The target is a SnoaL-like domain-containing protein from Pseudomonadota.

Target sequence: MKELTRKMVDAVGDAFNANDIDEVMQYFAPNAIFDHAVGTEEHGVRFQGADVIRGVFSGLFEKVDNVHWETLACGIVANKAYCEYRRTAKHKDGTTEEYLSVDILTFKDGMIVHKDTYYKQRNA

Starting antibody Fv, numbered sequentially along each chain: VH: QVQLQESGPGLVKPSETLSLTCTVSGFSVEKYFMHWVRQAPGKGLEWLGVIRGEFLEHYNTPFTSRLTISVDTSKNQFSLKLSSVTAADTAVYYCARMYSYTLDHWGQGTLVTVSS VL: EIVLTQSPDFQSVTPKEKVTITCRASQSVQSYLHWYQQKPDQSPKLLIKHATELESGIPSRFSGSGSGTDFTLTINSLEAEDAATYYCQQSYEISLTFGQGTKLEIK

Computed backbone of the complex, before any changes:
Amino acid sequence: MKELTRKMVDAVGDAFNANDIDEVMQYFAPNAIFDHAVGTEEHGVRFQGADVIRGVFSGLFEKVDNVHWETLACGIVANKAYCEYRRTAKHKDGTTEEYLSVDILTFKDGMIVHKDTYYKQRNA
Amino acid sequence: QVQLQESGPGLVKPSETLSLTCTVSGFSVEKYFMHWVRQAPGKGLEWLGVIRGEFLEHYNTPFTSRLTISVDTSKNQFSLKLSSVTAADTAVYYCARMYSYTLDHWGQGTLVTVSS
Amino acid sequence: EIVLTQSPDFQSVTPKEKVTITCRASQSVQSYLHWYQQKPDQSPKLLIKHATELESGIPSRFSGSGSGTDFTLTINSLEAEDAATYYCQQSYEISLTFGQGTKLEIK
Repeated sequence: MKELTRKMVDAVGDAFNANDIDEVMQYFAPNAIFDHAVGTEEHGVRFQGADVIRGVFSGLFEKVDNVHWETLACGIVANKAYCEYRRTAKHKDGTTEEYLSVDILTFKDGMIVHKDTYYKQRNA
Repeated sequence: QVQLQESGPGLVKPSETLSLTCTVSGFSVEKYFMHWVRQAPGKGLEWLGVIRGEFLEHYNTPFTSRLTISVDTSKNQFSLKLSSVTAADTAVYYCARMYSYTLDHWGQGTLVTVSS
Repeated sequence: EIVLTQSPDFQSVTPKEKVTITCRASQSVQSYLHWYQQKPDQSPKLLIKHATELESGIPSRFSGSGSGTDFTLTINSLEAEDAATYYCQQSYEISLTFGQGTKLEIK
């Protein structure tokens, strides 16, 4: 596999910003891990495997009118991308949210094998 | 409607380069993992490699020194070049699209014969 | 490399019988094992995805089972049109592999 490029990382971001679950899931390896920012474990709630991850993001996209990750900064070290976002969402129930977040994306063979999410929780 | 169609010369001389193009319609070629698979006469299916966009290629190990897969987004095509061919490279060559981890659509296949 | 071994290589079968084809992976592929049907002079056609899911438009007499390393394709009541070669294929890794194929013929 070629070195991880900013272009590849941006393509992942574009898929999420399209709110298109089929496009998003093309980037996840079958055995990928998604670690949510909250949970009782030090890594948050861990979602193991592409099928489980599909359910999580499909559920998000069903709840929103739109969710968007505006890239503020992105750095690549070897096979990892460290991406800082401003995340905004308008939910179908009328609620809105905006917060800063970081994703650490680990790639193998052009696919995400680990998405590790951190965000500023704004006590609602 | 999703369609894939292979095209290229049916006869290639030994030691030359086999060159094929897959033209797709009903989707944008750069947005999917696109694969080449071949089948020698009377034999099974052999995976050759994959491309996604202009930045990701991965080849089956025996072919890494001879195989190049490339994409032309303006023509909605991707292509295969296999150098230094021998009679062992005689096969039906298929292009296929990956969707949800499966090869859900295949071209009709094109027979390439390597012969003097 | 993940090796897929199918059994049997060949089977001569009678219409209306139940047919079972197995695929064994050299290491776990979880549910990322798929089945294709190939009739003579045709391209392969996806039958079963993710070990157990029937592809749209495929007759319900076809079913798949298994996970991890051991997988089975079943044709519950064989029809003459099912004479074909069947392949399992894994997509657990980016480097895809196919089983060697199982040819079914009608007696």

All structures and changes in binding described here are computed predictions, not measurements.

## Step 1: Heavy-chain Leu56

The predicted effect on affinity of glycine in place of heavy-chain Leu56, in CDR-H2, is beneficial. Leucine rests against target Asp109, whereas glycine only grazes target Met1. Heavy-chain Phe33 gains contact with target Gly110, heavy-chain Tyr99 shifts from target Asp22 to Gln26, and light-chain Tyr32 moves its hydrogen bond from the target's Pro30 backbone to Asp51. A hydrophobic side chain is a poor partner for a carboxylate, and removing it may let the loop settle more comfortably. This variant becomes the parent sequence.

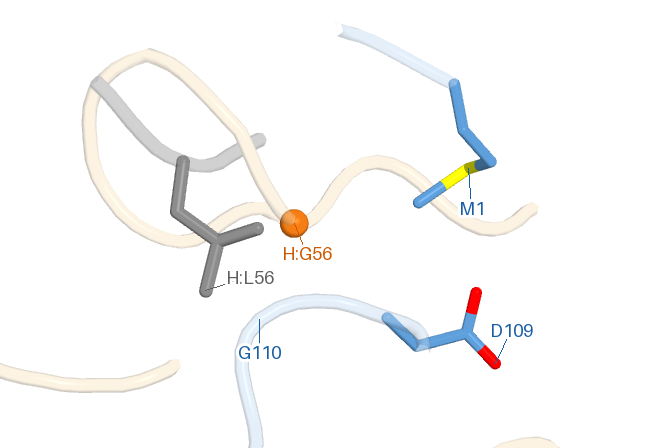
Glycine (orange) in place of heavy-chain Leu56 (gray), with target Met1, Asp109 and Gly110 (blue). Here and below, any dashes link polar atoms that lie close in one sampled model; the text counts only contacts that most of the models share.

## Step 2: Light-chain Ser91

For lysine in place of light-chain Ser91, in CDR-L3, the predicted outcome is a loss of affinity. Serine brushes target Pro30, and lysine adds only a glancing contact with target Met111, finding no partner for its charge. The heavy chain gains contacts with target Met1 and Asp22, but its Tyr101 loses a hydrogen bond to the backbone of target Met25. That loss and the unpaired charge probably outweigh the gains, and serine stays.

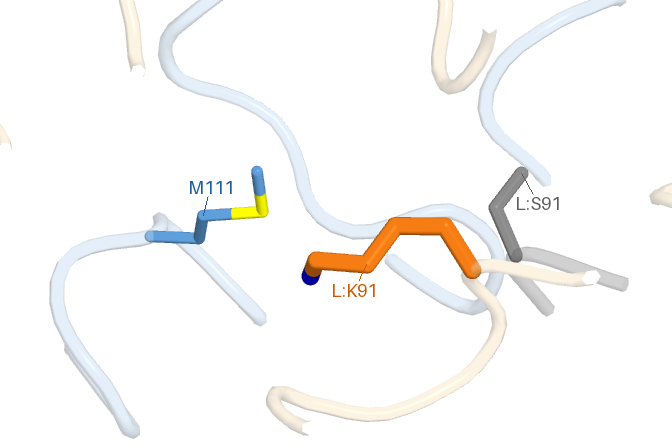
Lysine in place of light-chain Ser91, with target Met111.

## Step 3: Heavy-chain His58

With lysine in place of heavy-chain His58, in CDR-H2, modelled affinity increases. Histidine lightly touches target Met1 and Asp109, while lysine lies against Asp109 and forms a salt bridge with it. Neighbouring heavy-chain Glu57 gains a backbone hydrogen bond with target Met1, although light-chain Ser31 and Tyr32 lose their bonds to target Asp51. This lysine has an acidic partner within reach, which likely explains the benefit. The substitution joins Gly56 in the parent sequence.

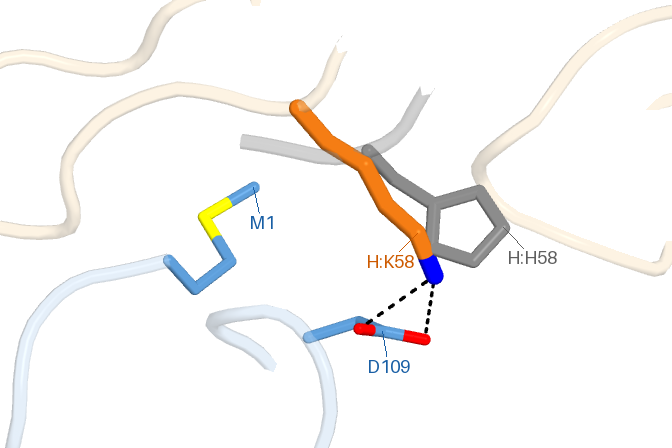
Lysine in place of heavy-chain His58, with target Met1 and Asp109.

## Step 4: Heavy-chain Met34

No effect on affinity is expected from valine in place of heavy-chain Met34, in CDR-H1. Neither residue makes lasting contact with the target, so the change in size and branching appears not to reach the interface. The parent sequence keeps methionine.

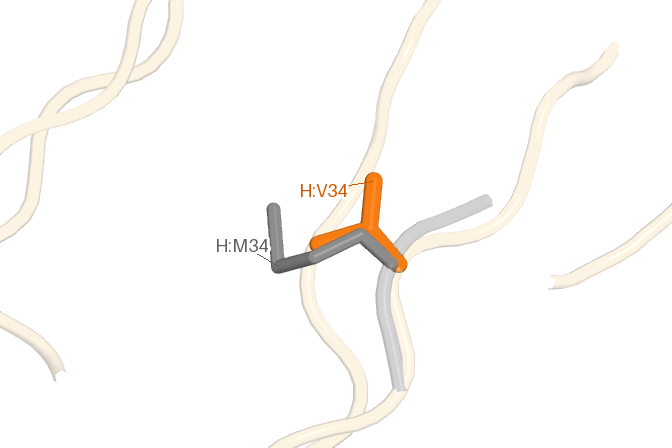
Valine in place of heavy-chain Met34, with no target residue near enough to show.

## Step 5: Heavy-chain Arg52

For serine in place of heavy-chain Arg52, in CDR-H2, the predicted outcome is a large loss of affinity. Arginine lies along target Gln26 and Tyr27 and hydrogen-bonds to the Gln26 backbone. Serine can also donate a hydrogen bond, but it seems too short to do so here and makes no stable contact. New interactions elsewhere, including heavy-chain Lys31 with target Gln26 and heavy-chain Glu54 with target Ala11, do not compensate. Arginine is retained.

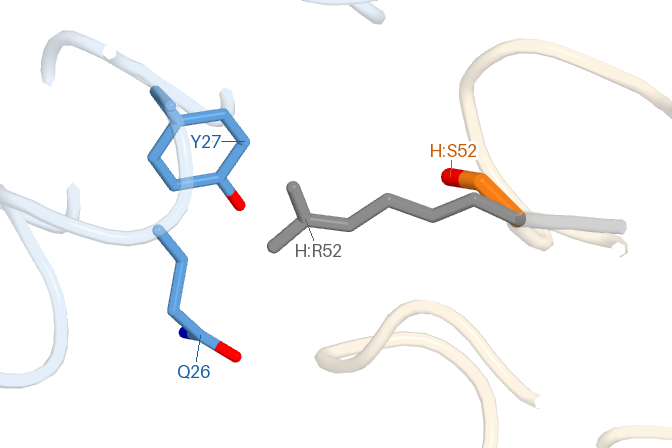
Serine in place of heavy-chain Arg52, with target Gln26 and Tyr27.

## Step 6: Heavy-chain Tyr101

With aspartate in place of heavy-chain Tyr101, in CDR-H3, computed affinity decreases sharply. Tyrosine fits against target Pro30 and Ala50 and hydrogen-bonds to the backbone of target Met25 and Phe28. Aspartate keeps none of these interactions, presumably because a short, charged side chain can neither cover the nonpolar surface nor reach the backbone. Packing also lapses between heavy-chain Phe33 and target Met111, and between heavy-chain Lys58 and target Asp109. The substitution is set aside.

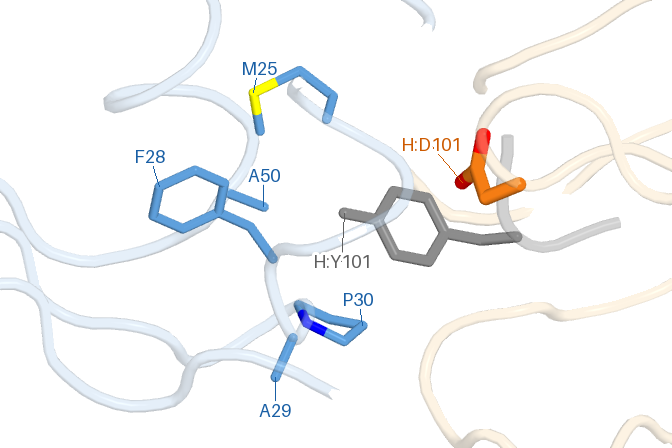
Aspartate in place of heavy-chain Tyr101, with target Met25, Phe28, Ala29, Pro30 and Ala50.

## Step 7: Heavy-chain Val50

The predicted effect on affinity of methionine in place of heavy-chain Val50, in CDR-H2, is strongly detrimental. Valine scarcely reaches target Met1, whereas methionine makes fuller contact. Heavy-chain Arg52 gains a hydrogen bond to target Tyr27, and light-chain Tyr92 loses its packing against target Pro30. These changes do not explain so large a decline, though the longer side chain may crowd its neighbours. Valine stays.

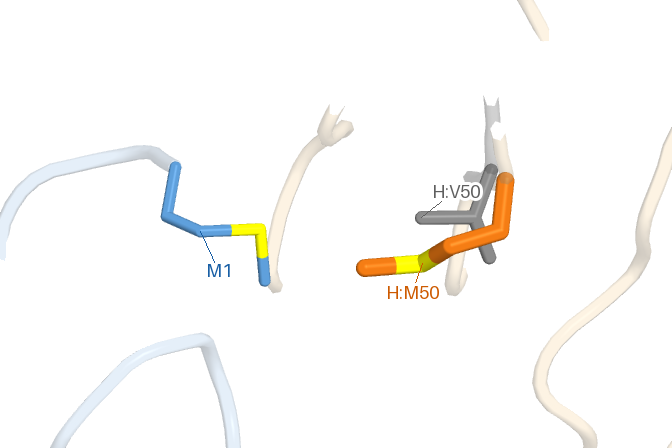
Methionine in place of heavy-chain Val50, with target Met1.

## Step 8: Heavy-chain Phe55

For leucine in place of heavy-chain Phe55, in CDR-H2, the predicted outcome is a loss of affinity. Phenylalanine occupies a largely nonpolar patch formed by target Met8, Tyr27, Phe107 and Gly110, and its backbone hydrogen-bonds to that of target Lys2. Leucine preserves the bond and the contacts with Met8 and Gly110 but loses both aromatic partners. Hydrophobicity alone thus seems insufficient without the breadth of a ring, and phenylalanine is kept.

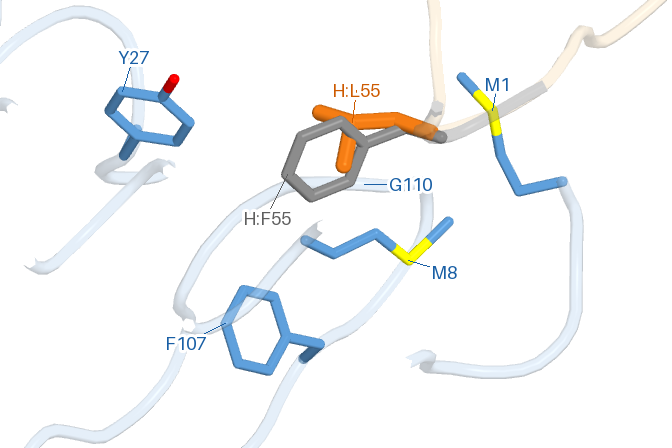
Leucine in place of heavy-chain Phe55, with target Met1, Met8, Tyr27, Phe107 and Gly110.

## Step 9: Heavy-chain Phe55

With tryptophan in place of heavy-chain Phe55, modelled affinity holds. Tryptophan keeps the backbone bond to target Lys2 and the packing against target Met8, Tyr27 and Gly110, giving up only Phe107. Comparison with leucine suggests that Tyr27 is the more important aromatic partner. Since tryptophan offers no clear advantage, the parent sequence is unchanged.

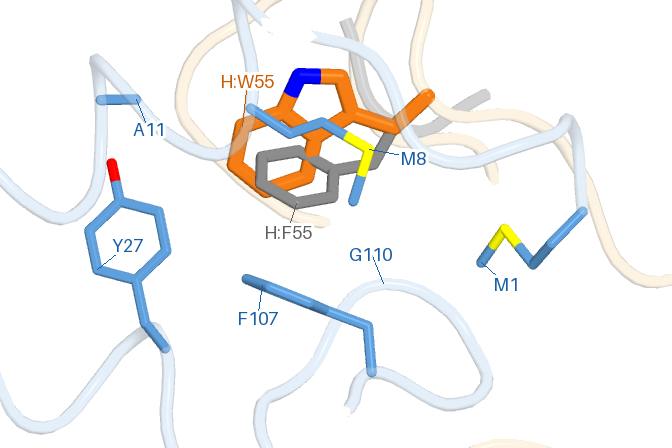
Tryptophan in place of heavy-chain Phe55, with target Met1, Met8, Ala11, Tyr27, Phe107 and Gly110.

## Step 10: Heavy-chain Tyr101

The computed effect on affinity of phenylalanine in place of heavy-chain Tyr101 is strongly detrimental. The ring still meets target Pro30, but the hydrogen bonds to the backbone of target Met25 and Phe28 disappear, along with the Ala50 contact. This substitution removes only the hydroxyl, so it is a cleaner test than aspartate. Together the two results suggest that the site needs a hydrogen-bonding group held at the far end of a ring. Tyrosine remains.

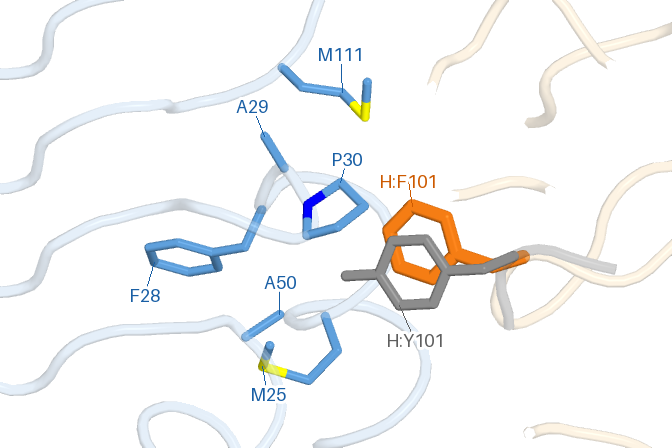
Phenylalanine in place of heavy-chain Tyr101, with target Met25, Phe28, Ala29, Pro30, Ala50 and Met111.

## Step 11: Light-chain Ile94

For lysine in place of light-chain Ile94, in CDR-L3, the predicted outcome is a loss of affinity. Both residues sit against target Asp109 and Met111, but lysine forms no salt bridge, perhaps because heavy-chain Lys58 already pairs with Asp109. The heavy chain also adjusts: Glu54 gains a salt bridge with target Lys2, Arg52 trades its bond to the target Gln26 backbone for one to Tyr27, and Phe55 leaves target Phe107. Either the extra charge or these shifts could be responsible. Isoleucine stays.

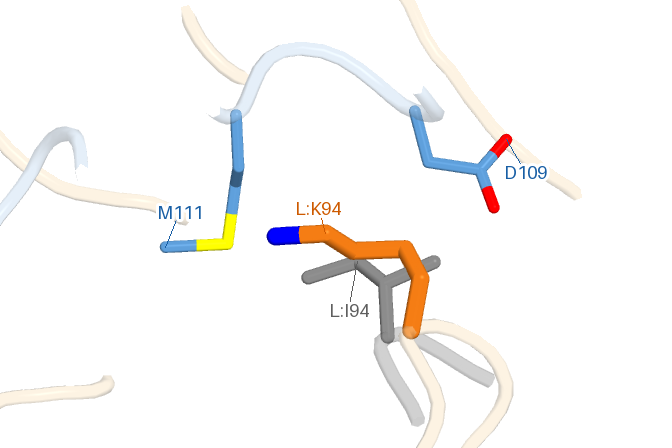
Lysine in place of light-chain Ile94, with target Asp109 and Met111.

## Step 12: Heavy-chain Glu54

With aspartate in place of heavy-chain Glu54, in CDR-H2, affinity is expected to hold. Glutamate rests against target Lys7, and aspartate keeps that contact while adding a salt bridge. The charge is the same in both, and an ion pair competing with water often contributes little, which may be the case here. The parent sequence retains glutamate.

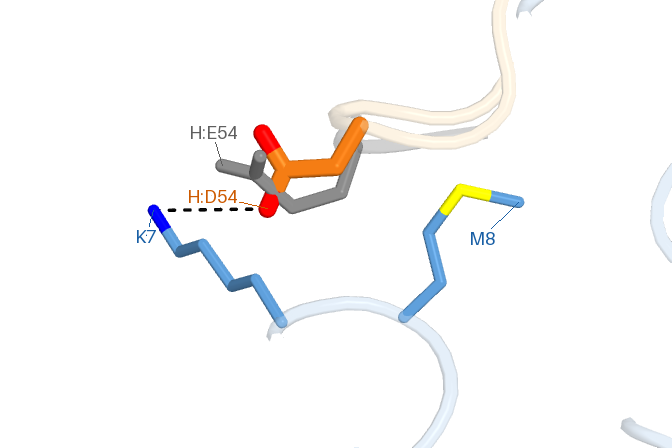
Aspartate in place of heavy-chain Glu54, with target Lys7 and Met8.

## Step 13: Heavy-chain Ser100

The predicted effect on affinity of leucine in place of heavy-chain Ser100, in CDR-H3, is beneficial. Serine only skims target Gln26. Leucine lies against Asp22 and Met25 on a target helix, and its backbone hydrogen-bonds to Gln26. Light-chain Tyr32 also regains its bond to target Asp51, while heavy-chain Phe55 loses contact with target Phe107. The larger nonpolar side chain probably helps by covering surface that serine leaves open. Leucine enters the parent sequence.

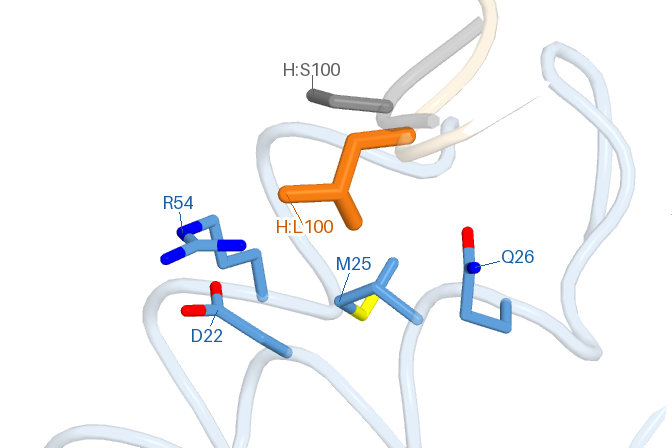
Leucine in place of heavy-chain Ser100, with target Asp22, Met25, Gln26 and Arg54.

## Step 14: Heavy-chain Phe55

For tryptophan in place of heavy-chain Phe55, now alongside heavy-chain Leu100, the predicted outcome is essentially no change in affinity. Tryptophan keeps the contacts with target Lys2, Met8, Tyr27 and Gly110 and this time adds Phe107. Salt bridges also appear from heavy-chain Lys31 to target Glu23 and from heavy-chain Glu54 to target Lys7. Tryptophan is neutral whether it gains or loses Phe107, which suggests that this contact matters little. Phenylalanine is kept.

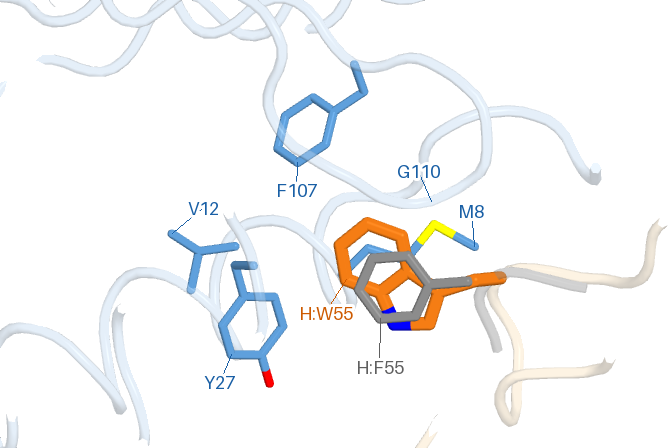
Tryptophan in place of heavy-chain Phe55, with target Met8, Val12, Tyr27, Phe107 and Gly110.

## Step 15: Heavy-chain Arg52

With isoleucine in place of heavy-chain Arg52, computed affinity decreases greatly. Isoleucine contacts target Met1 but loses arginine's packing against target Tyr27 and its bond to the Gln26 backbone. Some new packing appears elsewhere, yet heavy-chain Phe55 also loses its backbone bond with target Lys2. Neither a small polar residue nor a branched hydrophobic one replaces arginine, so the position seems to require both length and a hydrogen-bond donor. Arginine stays.

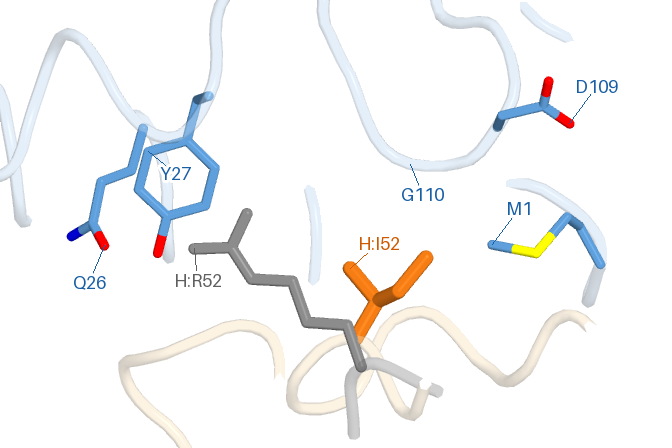
Isoleucine in place of heavy-chain Arg52, with target Met1, Gln26, Tyr27, Asp109 and Gly110.

## The resulting design

The best design is the parent sequence from step 13, which carries heavy-chain Gly56, Lys58 and Leu100. It is predicted to bind far better than the starting antibody.

Final sequence: VH: QVQLQESGPGLVKPSETLSLTCTVSGFSVEKYFMHWVRQAPGKGLEWLGVIRGEFGEKYNTPFTSRLTISVDTSKNQFSLKLSSVTAADTAVYYCARMYLYTLDHWGQGTLVTVSS VL: EIVLTQSPDFQSVTPKEKVTITCRASQSVQSYLHWYQQKPDQSPKLLIKHATELESGIPSRFSGSGSGTDFTLTINSLEAEDAATYYCQQSYEISLTFGQGTKLEIK

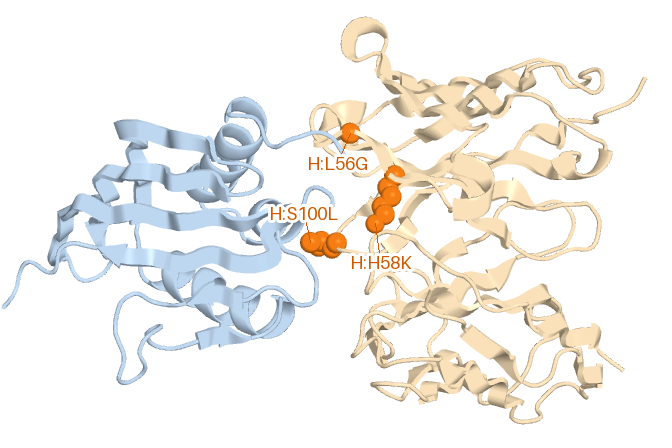
The final complex, with the target in pale blue, the antibody in pale orange and the side chains that differ from the start as orange spheres.

The predictions favor a binder anchored to the target's backbone around Met25, Gln26 and Phe28, through tyrosine at heavy-chain position 101 and arginine at heavy-chain position 52. Elsewhere in the heavy chain, they favor an aromatic ring at 55 against target Met8 and Tyr27, glycine over leucine at 56, lysine at 58 to pair with target Asp109, and leucine at 100 to cover target Asp22 and Met25. Light-chain Tyr32, Tyr92 and Ile94 complete the modelled interface around target Pro30, Asn31, Asp51 and Asp109.

The predictions weigh most heavily against shortening heavy-chain Arg52, removing the hydroxyl or ring of heavy-chain Tyr101, and placing methionine at heavy-chain position 50. They also disfavor leucine at heavy-chain position 55 and lysine at light-chain positions 91 and 94, where the added charge forms no salt bridge with the target.